# Fitting a nanobody to a Fido domain protein from Armillaria

An isoleucine in a surface loop offers a binder two things at once: a hydrophobic side chain to lean against and a backbone available for hydrogen bonds. It sits in the site explored here, on a Fido domain-containing protein from Armillaria. All structures and binding effects below are model predictions, and experiments might show otherwise.

Target sequence: MSSMVTRLLTPTYATMLNTHLVRQSVIVKPNELKSALVRPSQIARYEPHRSERYLAASLAYGIVKNHPFMDGNKRTGFLLGHMYLRAQGFPGLVMRDEDVTRIVDLFVGVADGSVDLEELSEMLERHT

Starting nanobody (VHH): EVQLVESGGGLVQAGGSLRLSCVASGIIIGLHVLAWYRQPPGNERDWVATINSERIVYADSVKGRFTVSRDNAKNTLYLQMNSLEPEDTATYYCWDQNDFIWGQGTLVTVSS

Residues are numbered sequentially along each chain, without an antibody numbering scheme. The isoleucine is I27, in a target loop running from R23 to V28, with M70 and the helical residues P11, P30 and K34 also part of the site. The nanobody met this surface with CDR2, CDR3 and its framework. Every mutation was made in the nanobody, and each mutant was built on the running best and compared with it.

## 1. N52T

N52 in CDR2 formed a hydrogen bond with target Q24. With threonine in its place, predicted affinity increased sharply, and the mutant became the running best.

T52 also hydrogen bonded to Q24, so the contacts alone do not explain the gain. Threonine's branched, less flexible side chain may have held a polar group in position at a lower cost.

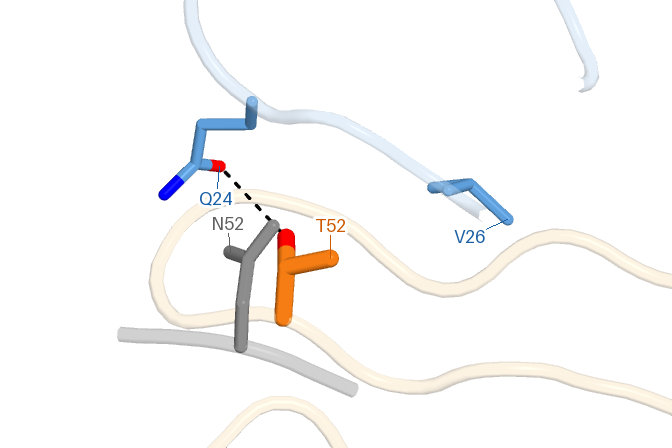
N52T beside target Q24 and V26, with the old side chain in gray, the new one in orange and target residues in blue. In every panel, a dashed line is a polar contact in that particular model; only those that persist from model to model count as bonds in the text.

## 2. E54L + W95Y

E54 in CDR2 made a salt bridge with target R23 and rested against Q24, while W95 in CDR3 lay on target I27 and P30. The pair of mutations was predicted to impair binding severely and was dropped.

No reliable binding arrangement emerged. Leucine cannot pair with arginine's charge, and tyrosine is smaller and more polar than tryptophan, so either could have been responsible.

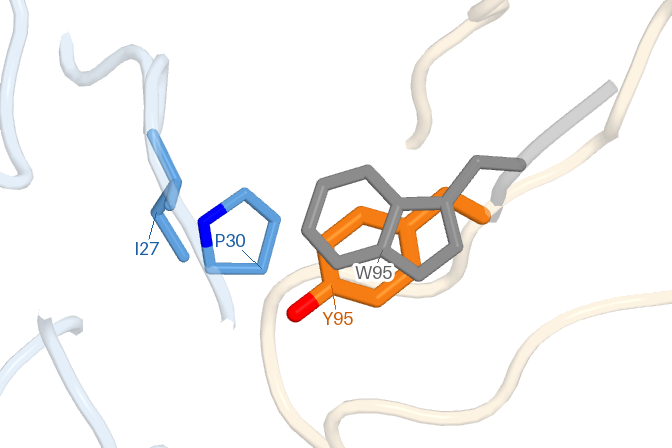
W95Y with target I27 and P30.

## 3. R55G

R55 in CDR2 hydrogen bonded to the backbone of target Q24. Removing its side chain increased predicted affinity, and G55 was carried forward alongside T52.

The glycine used its own backbone to hydrogen bond with Q24, while framework W47 lost its contact with target M70. Glycine can adopt backbone angles that other residues find costly, which may have let CDR2 settle against the target loop.

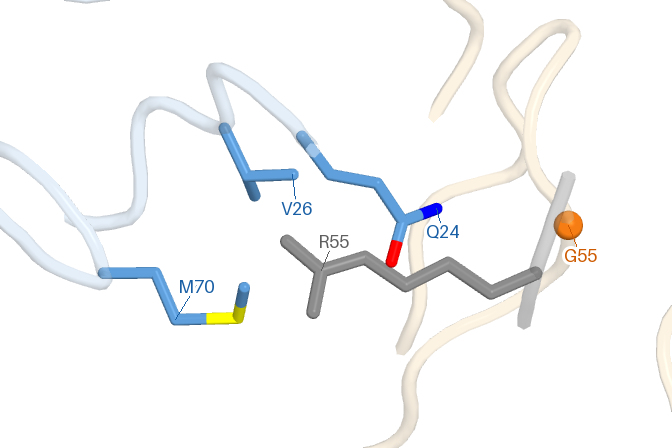
R55G with target Q24, V26 and M70.

## 4. V57L + F100D

V57 in CDR2 touched target V26 and M70. F100 in CDR3 covered a patch formed by target P11, I27, P30 and K34. Predicted affinity decreased steeply for this mutant, leaving the running best unchanged.

The model could not place the nanobody with confidence. Aspartate might seem a good partner for K34, but most of that patch is nonpolar, and burying a charge is expensive. The longer leucine may also have contributed.

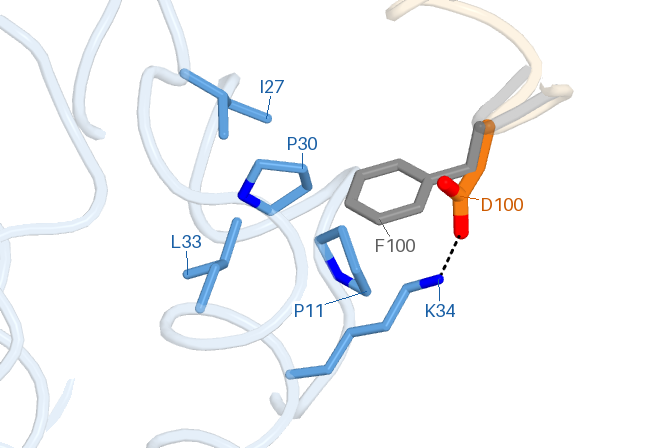
F100D with target P11, I27, P30, L33 and K34.

## 5. G55L

G55 reached target Q24 through a backbone hydrogen bond. Leucine here was predicted to impair binding, so glycine stayed.

L55 only grazed Q24, and the hydrogen bond was gone. Since arginine had also fared less well than glycine, backbone freedom probably mattered more here than side-chain bulk.

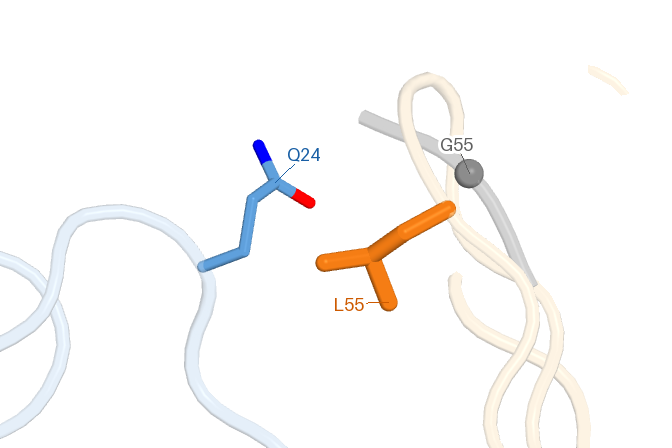
G55L beside target Q24.

## 6. F100I

The ring of F100 spanned target P11, I27, P30 and K34. Exchanging it for isoleucine brought a large decrease in predicted affinity, and the mutation was discarded.

I100 reached only P11, and framework Y37 lost its contact with target V28. As a single mutation, this suggests that being hydrophobic was not enough: a short, branched side chain apparently could not cover the patch as a broad ring did.

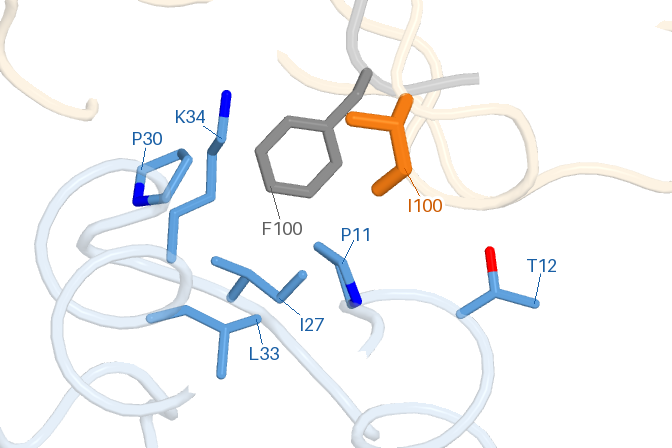
F100I with target P11, T12, I27, P30, L33 and K34.

## 7. T52S + F100S

T52 hydrogen bonded to target Q24, and F100 occupied the patch around target I27 and P30. Serine at both positions was predicted to impair binding greatly, and neither was kept.

The modelled complex was too uncertain to read contacts from. S52 retained a hydroxyl group, whereas S100 gave up the whole ring. The latter is the likelier cause, though the two were not separated.

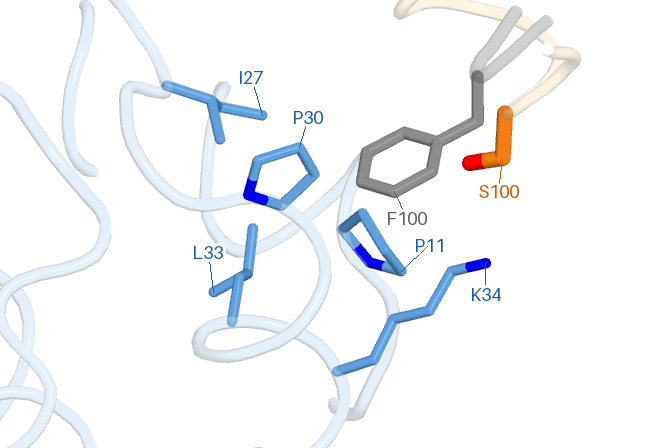
F100S with target P11, I27, P30, L33 and K34.

## 8. V57I + W95L

V57 sat against target V26 and M70, and W95 against target I27 and P30. Although both replacements were hydrophobic, predicted affinity decreased markedly, and the running best stood.

No dependable docking was found. Isoleucine adds a carbon to valine, while leucine swaps a flat ring system for a forked chain. Either change of shape could have spoiled the fit.

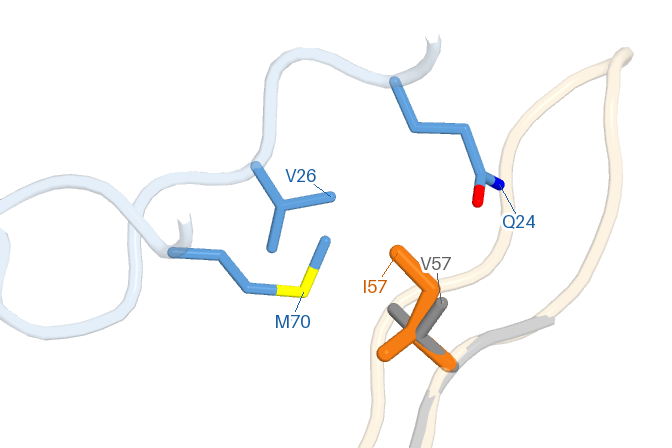
V57I laid onto the earlier design's pose, with target Q24, V26 and M70.

## 9. E54M + G55P

E54 paired with target R23 and touched Q24, to which the backbone of G55 hydrogen bonded. Together, these mutations were predicted to impair binding and were set aside.

M54 still leaned on Q24 but made no salt bridge, and P55 scarcely met Q24. Proline restricts the backbone and has no amide hydrogen to donate. Both polar interactions disappeared, and their separate costs are unknown.

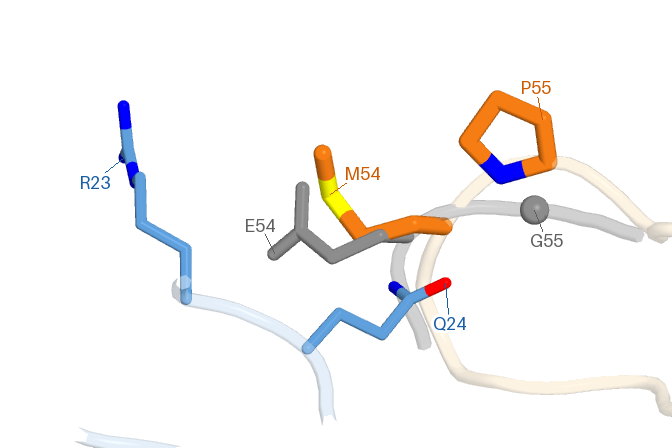
E54M + G55P with target R23 and Q24.

## 10. Q97W

Q97 in CDR3 hydrogen bonded to the backbone of target S25 and I27 and lay against V26 and I27. Predicted affinity decreased dramatically with tryptophan, so glutamine was retained.

This mutation alone left the nanobody without a credible placement. Glutamine's slender amide can both donate and accept hydrogen bonds, which suits an exposed stretch of backbone. Tryptophan's side chain can only donate, and it was probably too bulky as well.

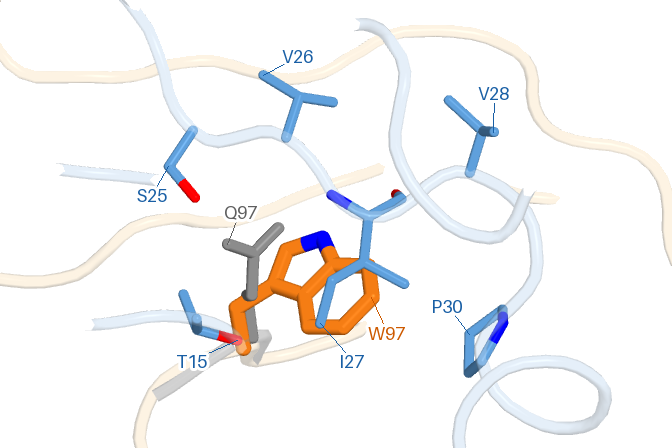
Q97W laid onto the earlier design's pose, with target T15, S25, V26, I27, V28 and P30.

## 11. V57W + W95Y

V57 contacted target V26 and M70, while W95 contacted target I27 and P30. The mutant was predicted to impair binding heavily and went no further.

Its position on the target was unresolved. Tryptophan may have crowded a space suited to valine, but W95Y was also present in mutant 2 and remains an equally plausible cause.

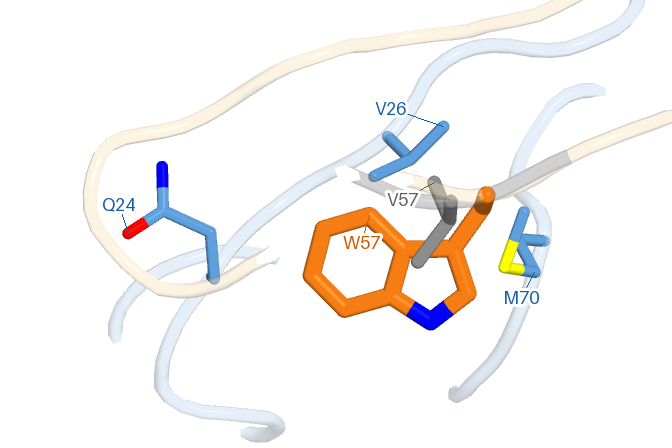
V57W with target Q24, V26 and M70.

## 12. V57Y + Q97K

V57 lay beside target V26 and M70, and Q97 hydrogen bonded to the backbone of target S25 and I27. A large decrease in predicted affinity followed, and both original residues stayed.

The model settled on no trustworthy complex. Lysine cannot accept a hydrogen bond as glutamine does, and it brings a charge, while tyrosine needs far more room than valine. Either could account for the result.

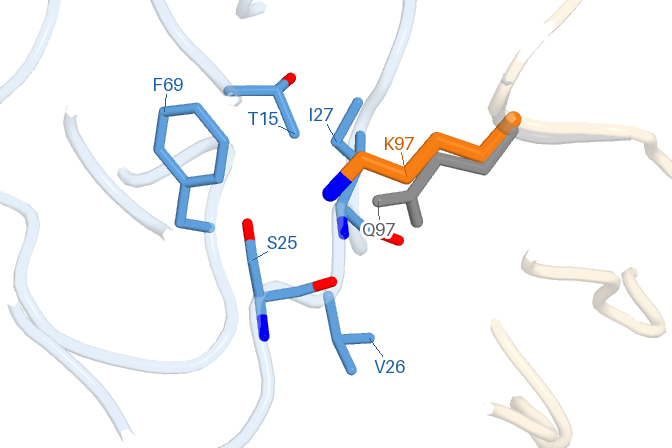
Q97K laid onto the earlier design's pose, with target T15, S25, V26, I27 and F69.

## 13. Q97W + F100M

Q97 engaged the target backbone at S25 and I27, and F100 bridged target P11, I27, P30 and K34. Changing both was predicted to impair binding severely, so the running best was kept.

The binding mode was again uncertain. Q97W had done this on its own, so the mutant says little about methionine at position 100 except that it offered no rescue.

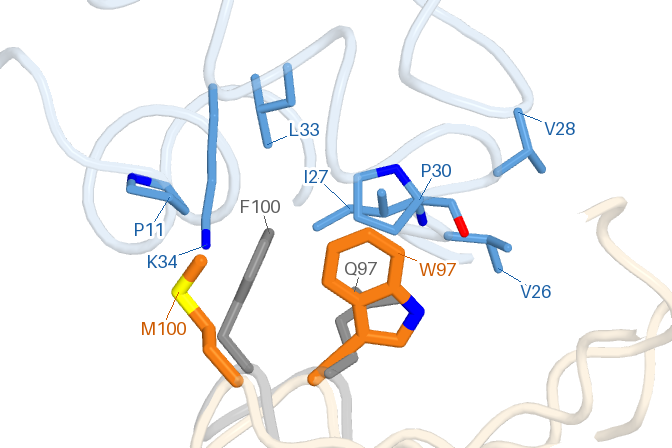
Q97W + F100M laid onto the earlier design's pose, with target P11, V26, I27, V28, P30, L33 and K34.

## 14. T52H + E54Y

T52 supplied a hydrogen bond to target Q24, and E54 a salt bridge to target R23. With rings at both positions, predicted affinity decreased substantially, and the mutant was rejected.

H52 and Y54 both rested against Q24, and framework W47 regained target M70, but the hydrogen bond and salt bridge were lost. Simple surface contact seems to have been a poor substitute at this polar end of the loop.

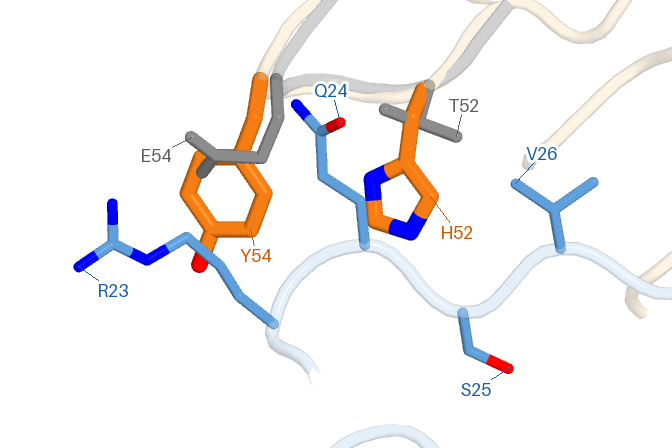
T52H + E54Y with target R23, Q24, S25 and V26.

## 15. F100W

F100 lay across target P11, I27, P30 and K34. Tryptophan left predicted affinity essentially unchanged, and the running best kept its phenylalanine.

W100 preserved those contacts and extended to target L33. Set beside F100I, this suggests that the patch favored an aromatic face, but that phenylalanine was already large enough.

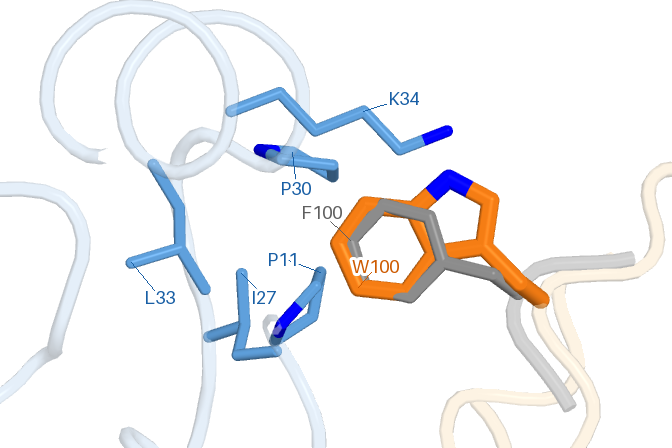
F100W with target P11, I27, P30, L33 and K34.

## 16. V57S + F100G

V57 touched target V26 and M70, and F100 covered the patch around target I27 and P30. Shrinking both was predicted to impair binding drastically, and neither mutation was adopted.

No convincing complex was modelled. Nonpolar surface was removed from two parts of the interface at once. Given F100I, losing the ring may have been sufficient, which leaves the effect of S57 unknown.

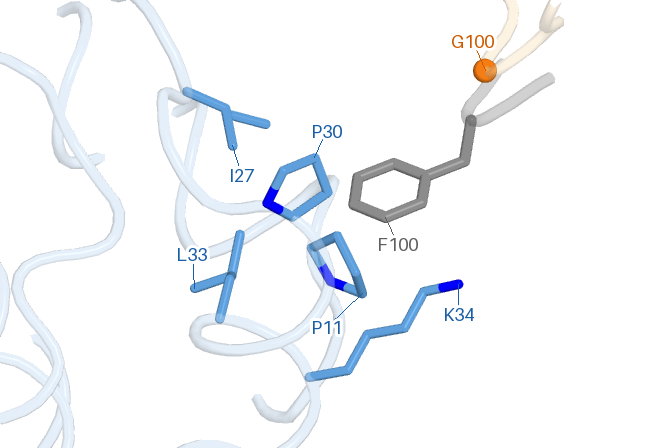
F100G with target P11, I27, P30, L33 and K34.

## 17. I28N + W95M

The nanobody's I28, in CDR1, had no consistent contact with the target, while W95 rested on target I27 and P30. Predicted affinity increased, and both mutations entered the running best.

N28 likewise made no lasting contact, and M95 merely brushed target I27. Elsewhere, W47 regained target M70, E54 added packing against R23, and Q97 reached T15, while Y37 lost target V28 and V57 lost V26. A slimmer, flexible residue at position 95 may have let the interface shift, but an indirect effect of N28 cannot be excluded.

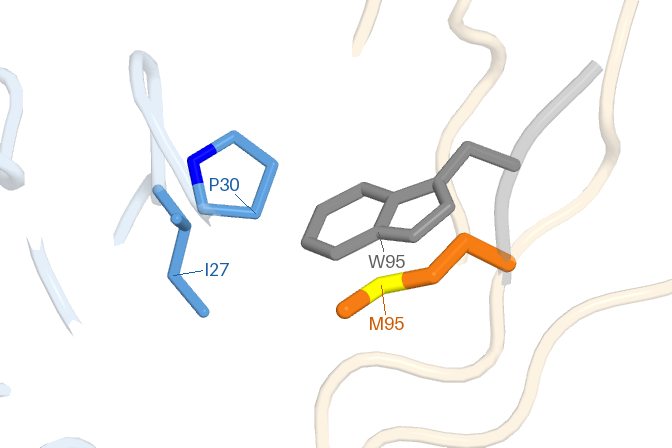
W95M with target I27 and P30.

## The resulting design

The overall best design carried I28N + N52T + R55G + W95M. Its predicted affinity was far higher than that of the starting nanobody, and its interface was modelled with confidence.

Final sequence: EVQLVESGGGLVQAGGSLRLSCVASGINIGLHVLAWYRQPPGNERDWVATITSEGIVYADSVKGRFTVSRDNAKNTLYLQMNSLEPEDTATYYCMDQNDFIWGQGTLVTVSS

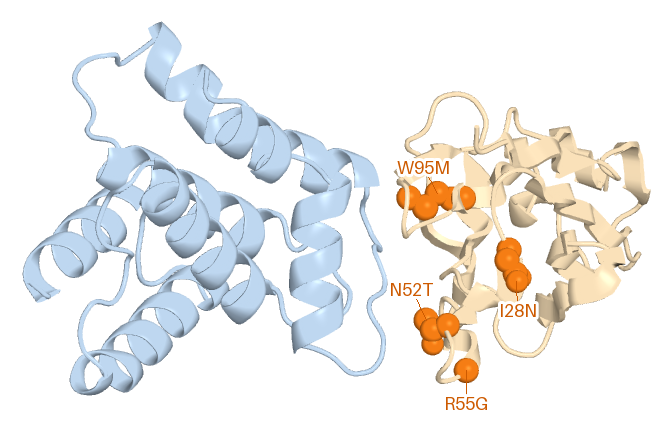
The whole final complex, with the target in pale blue, the nanobody in pale orange and side chains that differ from the start as orange spheres.

## What this target wants from a binder

The predictions favor a binder that hydrogen bonds to the target loop and covers the nonpolar surface beside it. In CDR3, that means glutamine at position 97 for the backbone of target S25 and I27, and an aromatic ring, phenylalanine or tryptophan, at position 100 for target P11, I27, P30 and K34. Position 95 did not require tryptophan, though methionine was favored only in combination with N28.

In CDR2, the predictions favor threonine at 52 and glycine at 55, both hydrogen bonding to target Q24. Glutamate at 54, facing target R23, and valine at 57, against target M70, look worth keeping, although neither was mutated alone.

The framework supplied further contacts that were never varied: Y37 with the backbone of target I27 and with P30, W47 with V26, V28 and M70, and W102 with P30. CDR2's T50, against target V26, was also untested, as was a possible repulsion between framework E44 and target E32.

The predictions argue against small or branched aliphatic residues at 100, a bulky ring at 97, a large side chain at 55, and trading the polar interactions with target R23 and Q24 for packing alone.